# Nanobody mutations against a DUF1934 protein

The target is a DUF1934 domain-containing protein from Eubacteriales.

Target sequence: MKNVTLKISGGEFGMPEDAEGNVEIITEGKLYKRNGKTYLRYDELPISGLEGCVTTLIMDNERVKMKRSGDDRGTGEIVFEKGKRYFSEYETPMGILPLEVLTNHVNYRLNEDGYGDVDIDYHISLDGLIDGRNMIKISVSE

Starting nanobody, numbered sequentially along the chain: QVQLVETGGGLVQPGGSLRLSCTASGFFFGFNADTWYRQAPGKQRELVAVINRSNGSTNYTDSVRGRFTISRDNTKNMVYLQMNSLKPEDTAVYYCNVLLGKSWGQGTQVTVSS

Folding the sequences together gives this model.
Amino acid sequence: MKNVTLKISGGEFGMPEDAEGNVEIITEGKLYKRNGKTYLRYDELPISGLEGCVTTLIMDNERVKMKRSGDDRGTGEIVFEKGKRYFSEYETPMGILPLEVLTNHVNYRLNEDGYGDVDIDYHISLDGLIDGRNMIKISVSE
Amino acid sequence: QVQLVETGGGLVQPGGSLRLSCTASGFFFGFNADTWYRQAPGKQRELVAVINRSNGSTNYTDSVRGRFTISRDNTKNMVYLQMNSLKPEDTAVYYCNVLLGKSWGQGTQVTVSS
Repeated sequence: MKNVTLKISGGEFGMPEDAEGNVEIITEGKLYKRNGKTYLRYDELPISGLEGCVTTLIMDNERVKMKRSGDDRGTGEIVFEKGKRYFSEYETPMGILPLEVLTNHVNYRLNEDGYGDVDIDYHISLDGLIDGRNMIKISVSE
Repeated sequence: QVQLVETGGGLVQPGGSLRLSCTASGFFFGFNADTWYRQAPGKQRELVAVINRSNGSTNYTDSVRGRFTISRDNTKNMVYLQMNSLKPEDTAVYYCNVLLGKSWGQGTQVTVSS
């Protein structure tokens, strides 16, 4: 398990990283490999609105599973895999809402040391409340 | 450090208007959206409005649709809720957050009474 710097950004697909409405977080994380998969783990920062949660990204070439754990309001899990729909539920103050993710593309470019980039192009919707096509970009460095 | 400080509440007559504002919250992995919630005495906190940071799309709970407008100023990192045609049923403490965020500020009281 080694310390890494994570740069995580999200925004509308096809827009520059500094486009209006994009979000970027730089944080420290842990990288390790287990059972042929690469794991990235980081504590959520207060700026994310999820302080107290731990996010783990589990990656095996072209598939990324995001798991989030924290207090007892439940945990999120989203699987990003090209051409696949993922159905889940998210706990909200208004109750449990259906979540749907359709992954268009996962661009996985991590080297043997685990450094590099992962880009995820996906459509996400939360029970008619919000939907959109987004790009999330993860840069892993020393 | 992000600070969630909601402002703009107050006492107004039915039919009046208020504009709420707050400094925007941070990032939610999977969603880029800001929200306004409200909580009336003895009730659970409910979603009022949401805005997608990436494409600007909005959604509202049915009871405020057509009367409230959520907006965002990215250069100032500010989120607003324009509240028109206020009704006594809108009386609540209003909170801003990221969509599905866990951390809450103190909120701002809106009271609609004649």

All structures and effects on binding here are computed predictions, not measurements.

## Gly30 to Ile

Problem: What is the predicted verdict on Gly30 to Ile in the binder's CDR1?

Solution: Neutral, so the starting design remains the reference, the best design so far. Ile30 keeps glycine's backbone hydrogen bond to target Tyr122 and adds nonpolar contact with target Met66, Ile78, Phe80 and Ile124. Binder Lys102 meanwhile loses its packing against target Asp71. The contacts do not explain why the added packing brings no gain.

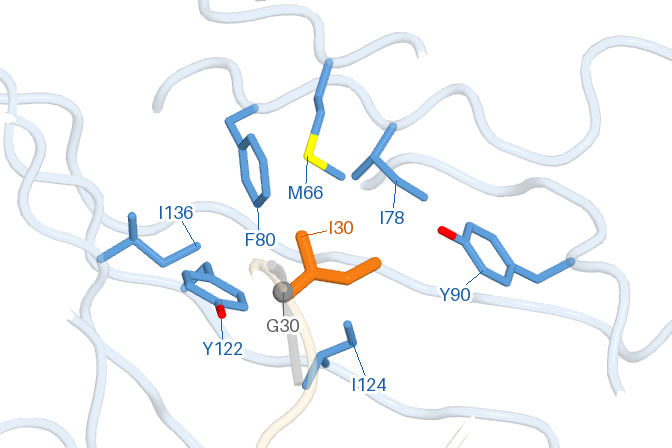
Gly30 to Ile near target Met66, Ile78, Phe80 and Tyr122, with the old residue gray, the new orange and the target's residues blue. Each close-up shows one of several predicted models, with close polar atoms joined by dashes; only those that persist from model to model count as bonds in the text.

## Lys102 to Tyr

Problem: Relative to the reference, would Lys102 to Tyr in CDR3 be expected to raise or lower binding?

Solution: Raise it, most likely, and this candidate becomes the reference. Lysine forms a salt bridge with target Asp71 and touches target Leu50, Cys53 and Arg73. Tyrosine keeps Arg73 and a backbone hydrogen bond with target Gly49, adds target Gly74, Thr92 and Pro93, and hydrogen-bonds to the backbone of target Glu91. A ring with a polar tip seems to suit this site better than a charge.

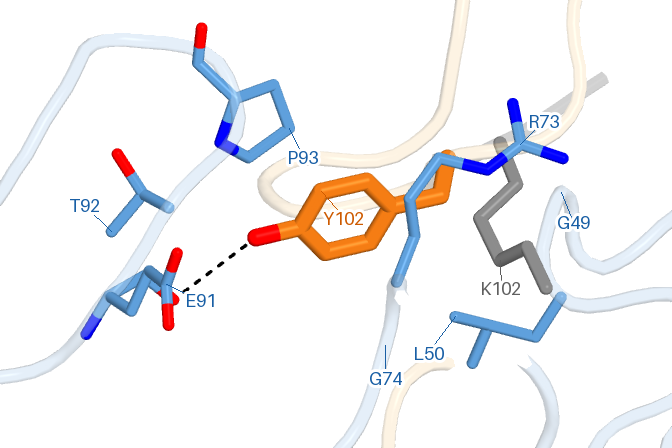
Lys102 to Tyr beside target Gly49, Arg73, Glu91 and Pro93.

## Asn52 to Gln

Problem: Is Asn52 to Gln in CDR2 predicted to hurt binding?

Solution: No, predicted binding is essentially unchanged, and the reference stays. Asparagine only grazes target Ile130 and Asp131. The longer glutamine rests against Ile130 and hydrogen-bonds to the Asp131 backbone, but binder Tyr102 loses target Gly74, perhaps offsetting the gain.

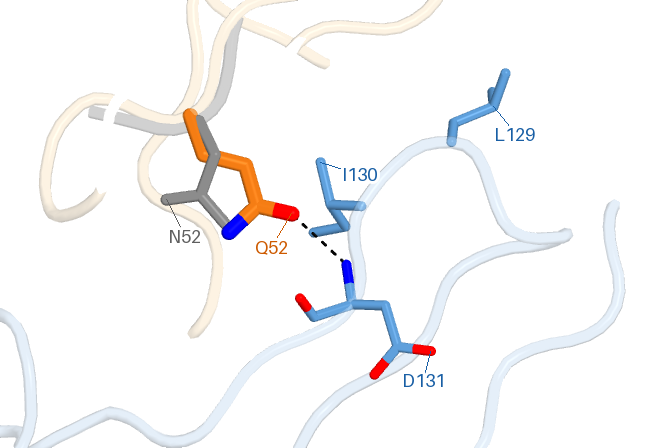
Asn52 to Gln beside target Leu129, Ile130 and Asp131.

## Phe27 to Ile

Problem: Is the modelled effect of CDR1's Phe27 to Ile on affinity enhancing, neutral or detrimental?

Solution: Strongly detrimental, so the reference stands. Phe27 lies against target strand residues Ile8, Gly10, Val23 and Ile25. The candidate cannot be placed reliably on the target, leaving its contacts unknown. In this sequence context, the smaller, branched side chain may not make up for the ring.

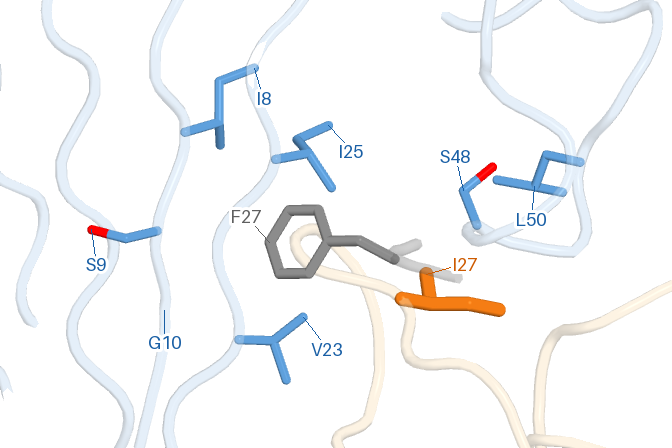
Phe27 to Ile with target Ile8, Gly10, Val23 and Ile25.

## Phe29 to Val, Gly30 to Ser, Asn32 to Asp

Problem: Do Phe29 to Val, Gly30 to Ser and Asn32 to Asp, all in CDR1, weaken or strengthen predicted binding?

Solution: They weaken it greatly and are dropped. In the reference, Phe29 sits among target Ile8, Leu57, Met66, Phe80, Ile136 and Ile138, Gly30 bonds to target Tyr122, and Asn32 skims the target around Gly10 and Val23. No dependable complex emerges for the candidate. Valine may underfill the hydrophobic pocket, but the three effects cannot be separated.

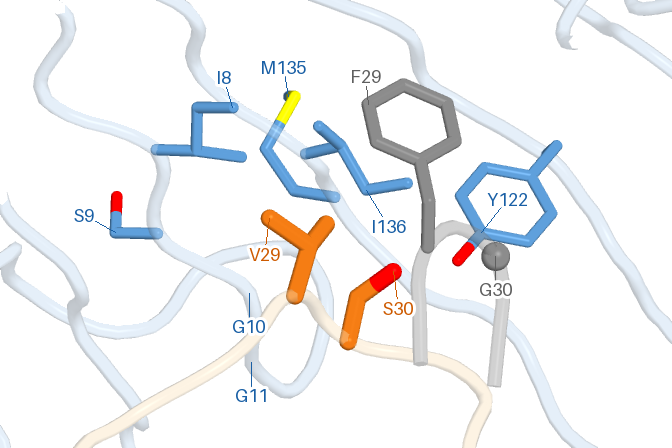
Phe29 to Val and Gly30 to Ser, laid onto the reference pose, near target Ile8, Tyr122 and Ile136.

## Ser54 to Asp

Problem: What is the computed verdict on Ser54 to Asp in CDR2?

Solution: Highly detrimental, and Ser54 stays. Serine touches target Glu12 and hydrogen-bonds to target Asn134. The candidate's placement is uncertain, but repulsion between the new carboxylate and Glu12 is a plausible cause.

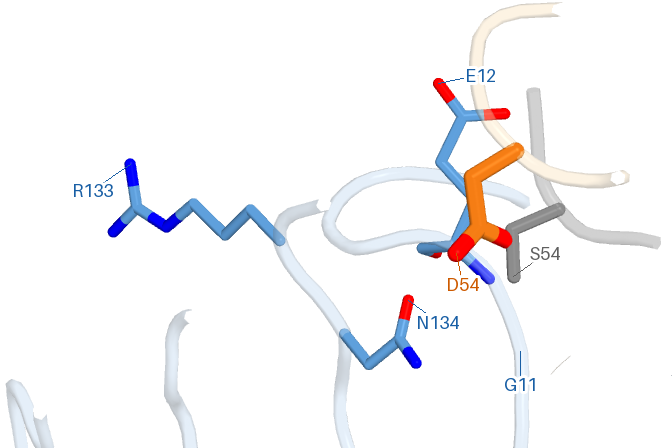
Ser54 to Asp with target Glu12, Arg133 and Asn134.

## Phe29 to Trp, Ala33 to Leu, Gly101 to Asp

Problem: Would Phe29 to Trp and Ala33 to Leu in CDR1, with Gly101 to Asp in CDR3, be expected to raise or lower binding?

Solution: Lower it, most likely, so none is kept. Trp29 gains a hydrogen bond to target Tyr42 but loses target Phe80 and Ile138. Leu33 meets target Asp131, and the Asp101 backbone bonds to target Tyr90, where the old residues make only glancing contacts. The binder shifts, and its Phe27 loses target Ile8. Tryptophan may be too bulky for the pocket, though it is not tested alone.

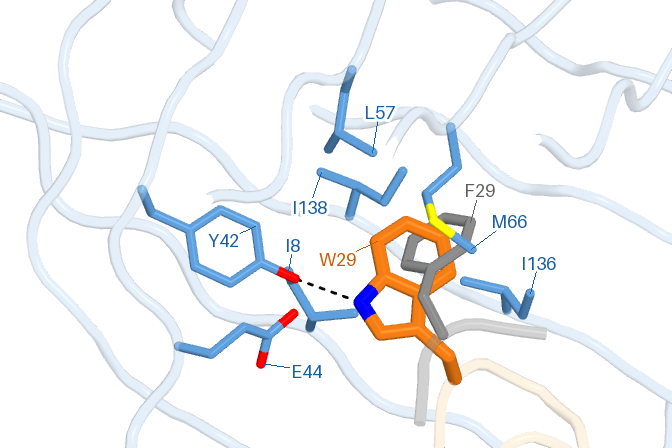
Phe29 to Trp among target Ile8, Tyr42, Leu57, Met66 and Ile136.

## Leu100 to Tyr

Problem: Does Leu100 to Tyr in CDR3 hurt predicted binding?

Solution: Yes, it hurts, and the reference holds. Leucine contacts target Tyr90, Thr92 and Leu126, whereas tyrosine keeps only Tyr90 and adds target Leu50. Binder Phe31 also loses target Ile78 and Leu126, suggesting that the larger ring disturbs nearby hydrophobic packing.

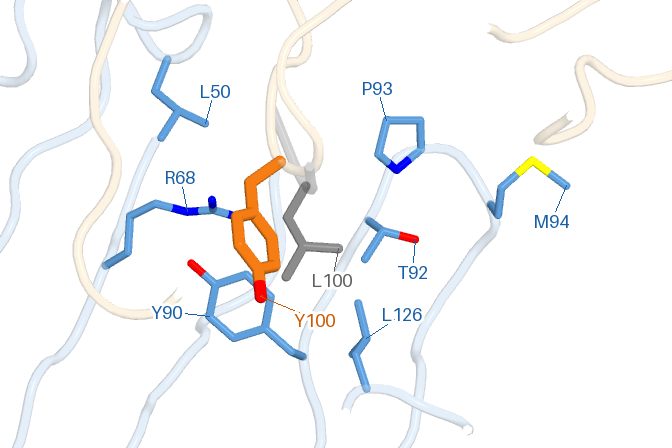
Leu100 to Tyr near target Leu50, Tyr90, Thr92 and Leu126.

## Gly26 to Ser

Problem: Classify the predicted effect of CDR1's Gly26 to Ser on affinity: enhancing, neutral or detrimental?

Solution: Severely detrimental, so Gly26 is retained. Glycine only brushes target Val23, Ile47 and Ser48, and the candidate has no trustworthy pose. Such light contacts do not explain the loss, although the loop may need a backbone shape that favors glycine.

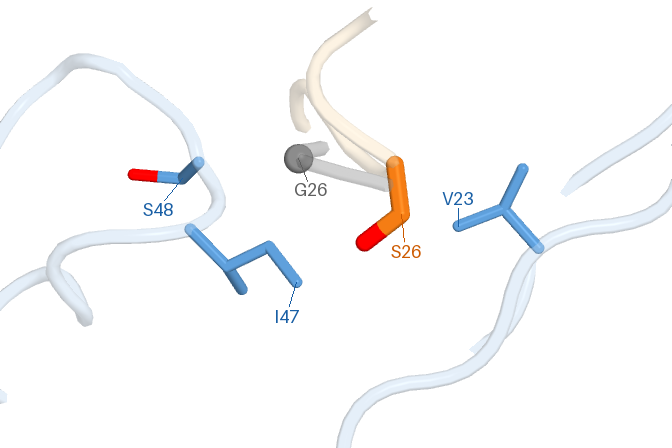
Gly26 to Ser with target Val23, Ile47 and Ser48.

## Asn97 to Gln

Problem: Does Asn97 to Gln in CDR3 weaken or strengthen modelled binding?

Solution: It weakens it and is discarded. Asparagine lightly touches target Ser48 and Gly49, while glutamine finds no lasting partner. The cost may be indirect: binder Ser54 loses its hydrogen bond to target Asn134, even as binder Phe28 and Asn32 gain contacts.

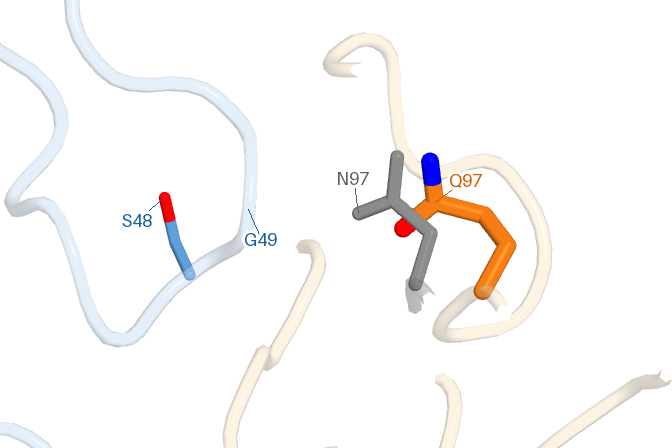
Asn97 to Gln with target Ser48 and Gly49.

## Phe27 to Leu, Ser54 to Arg, Leu99 to Trp

Problem: What is the predicted verdict on Phe27 to Leu, Ser54 to Arg and Leu99 to Trp, one in each CDR?

Solution: Very detrimental, and the reference is unchanged. The mutations shrink the side chain against target Val23 and Ile25, put a long cation where serine meets target Glu12, and enlarge the residue against target Leu126 and Ile130. No reliable pose results, and no single mutation can be blamed.

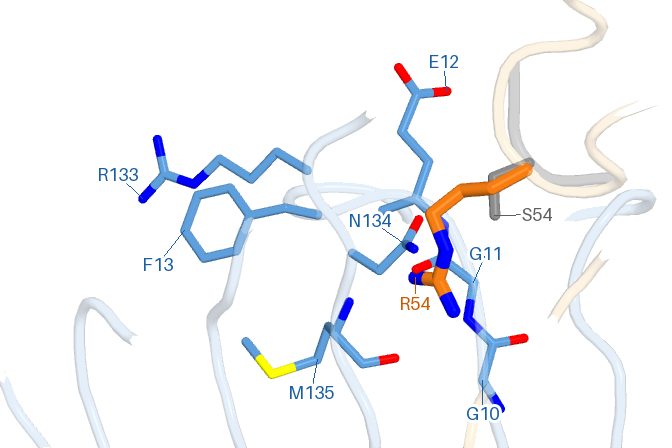
Ser54 to Arg, laid onto the reference pose, near target Glu12, Arg133 and Asn134.

## Arg53 to Asn, Leu99 to Ile, Tyr102 to Thr

Problem: Would Arg53 to Asn in CDR2, with Leu99 to Ile and Tyr102 to Thr in CDR3, be expected to raise or lower binding?

Solution: Most likely lower it, so all are set aside. Asn53 loses target Val23, and Ile99 keeps target Leu126 but loses Ile130. Thr102 retains target Gly49, Arg73 and Pro93 but gives up Gly74, Thr92 and the bond to Glu91. Thinner contact at any of these sites could contribute.

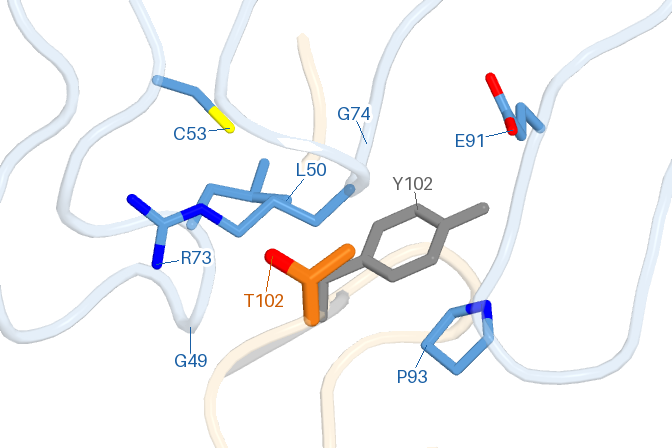
Tyr102 to Thr near target Gly49, Arg73, Glu91 and Pro93.

## Ser103 to Ile

Problem: Is Ser103 to Ile in CDR3 expected to hurt binding?

Solution: Yes, badly, and Ser103 remains. Serine pairs its backbone with target Gly49, and its hydroxyl bonds to the backbones of target Gly49 and Glu51. Isoleucine has no hydroxyl and adds branched bulk, which may be why no convincing complex is found.

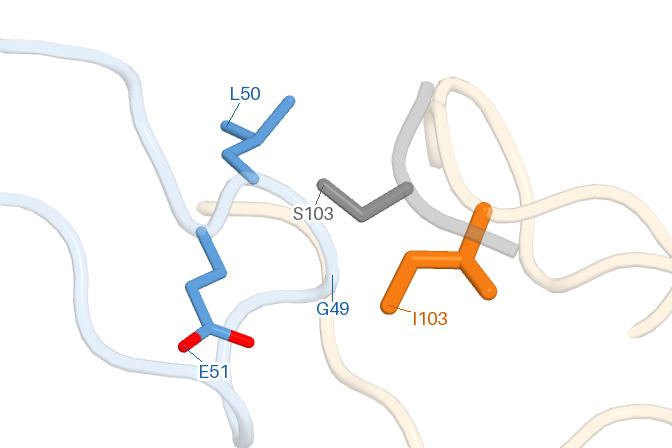
Ser103 to Ile with target Gly49, Leu50 and Glu51.

## Phe27 to Ile, Asn55 to Ser, Gly101 to Ser

Problem: Do Phe27 to Ile, Asn55 to Ser and Gly101 to Ser, one in each CDR, weaken or strengthen predicted binding?

Solution: They strengthen it greatly, and this candidate becomes the reference. Ile27 keeps target Val23 and Ile25, releases Ile8 and Gly10, and pairs its backbone with target Ile47 and Ser48. Both serines replace marginal contacts with hydrogen bonds: Ser55 to target Glu12, and Ser101, through its backbone, to target Tyr90.

The binder also shifts. Its Phe28 gains target Glu44 and Ser48, its Phe31 trades target Leu99 and Leu126 for Phe80, and its Gly30 loses the bond to target Tyr122. Since Phe27 to Ile alone fares so poorly, one or both serines probably enable a pose that suits isoleucine.

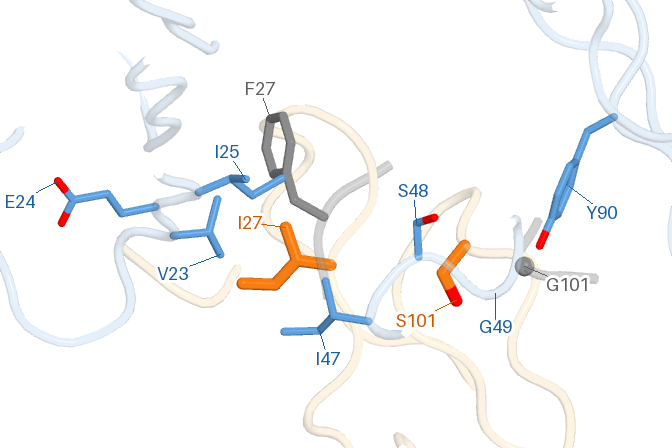
Phe27 to Ile and Gly101 to Ser with target Val23, Ile25, Ile47, Ser48 and Tyr90.

## Phe28 to Tyr

Problem: Is the computed effect of CDR1's Phe28 to Tyr on affinity enhancing, neutral or detrimental?

Solution: Sharply detrimental, so Phe28 stays. Phenylalanine nestles among target Glu44, Ser48, Leu50 and Met66, while tyrosine keeps only Leu50 and adds target Arg68. Despite some gains elsewhere, binder Ile27 loses its bond with target Ser48, and binder Phe31 loses target Ile78 and Phe80. The hydroxyl may not fit, displacing the loop.

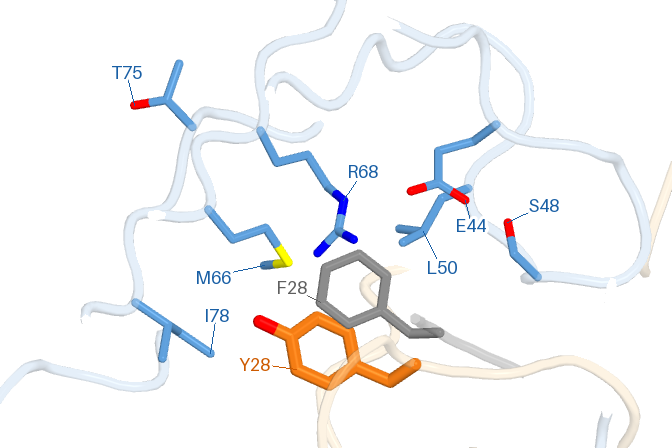
Phe28 to Tyr among target Glu44, Ser48, Leu50, Met66 and Arg68.

## Ser57 to Asn, Leu99 to Asp, Leu100 to Gln

Problem: What is the modelled verdict on Ser57 to Asn in CDR2, with Leu99 to Asp and Leu100 to Gln in CDR3?

Solution: Strongly detrimental, and none is adopted. Ser57 grazes target Glu12 and binder Leu99 contacts target Ile124, but neither replacement holds a contact. Gln100 exchanges target Tyr90, Leu99 and Leu126 for Ile130. The binder moves, and its Ile27 loses target Val23 and Ile25. Putting polar groups on a hydrophobic surface is a likely cause, though no mutation is isolated.

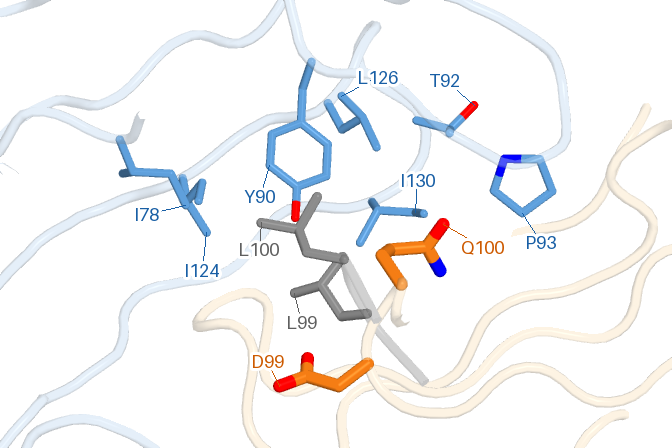
Leu100 to Gln and Leu99 to Asp with target Tyr90, Ile124, Leu126 and Ile130.

## What this target wants from a binder

The best design carries Phe27 to Ile, Asn55 to Ser, Gly101 to Ser and Lys102 to Tyr. It is predicted to bind far better than the start, with moderate confidence in its modelled interface.

Final sequence: QVQLVETGGGLVQPGGSLRLSCTASGIFFGFNADTWYRQAPGKQRELVAVINRSSGSTNYTDSVRGRFTISRDNTKNMVYLQMNSLKPEDTAVYYCNVLLSYSWGQGTQVTVSS

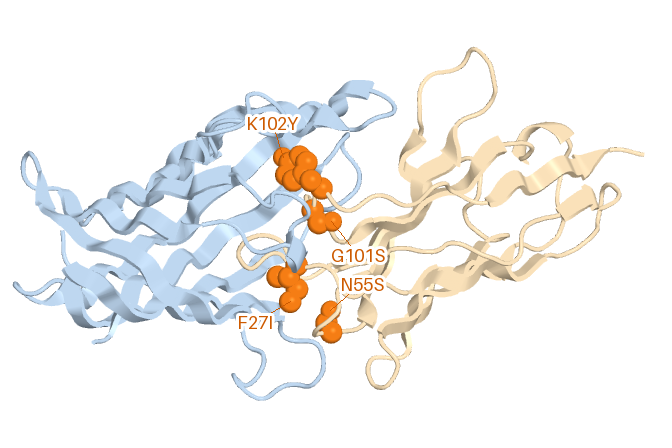
The final complex, with the target pale blue, the binder pale orange and side chains that differ from the start as orange spheres.

The predictions favor a hydrophobic CDR1 against the target's strands: Phe29 in the pocket around target Leu57 and Ile138, Phe28 by target Leu50 and Met66, and Phe31 by target Phe80 and Tyr122. Isoleucine at binder position 27 is favored alongside Ser55 and Ser101, but not alone.

In CDR3, they favor leucines at 99 and 100 against the patch around target Ile124 and Leu126, then tyrosine at 102 and serine at 103 beside target Gly49. In CDR2, small, neutral hydrogen-bonding residues at 54 and 55 suit target Glu12.

They disfavor serine at binder position 26, tyrosine at 28 or 100, aspartate at 54, glutamine at 97 and isoleucine at 103. Combined mutations also caution, less firmly, against resizing Phe29 or making the CDR3 leucines polar. Extra contacts alone, as at binder positions 30 and 52, need not improve predicted binding.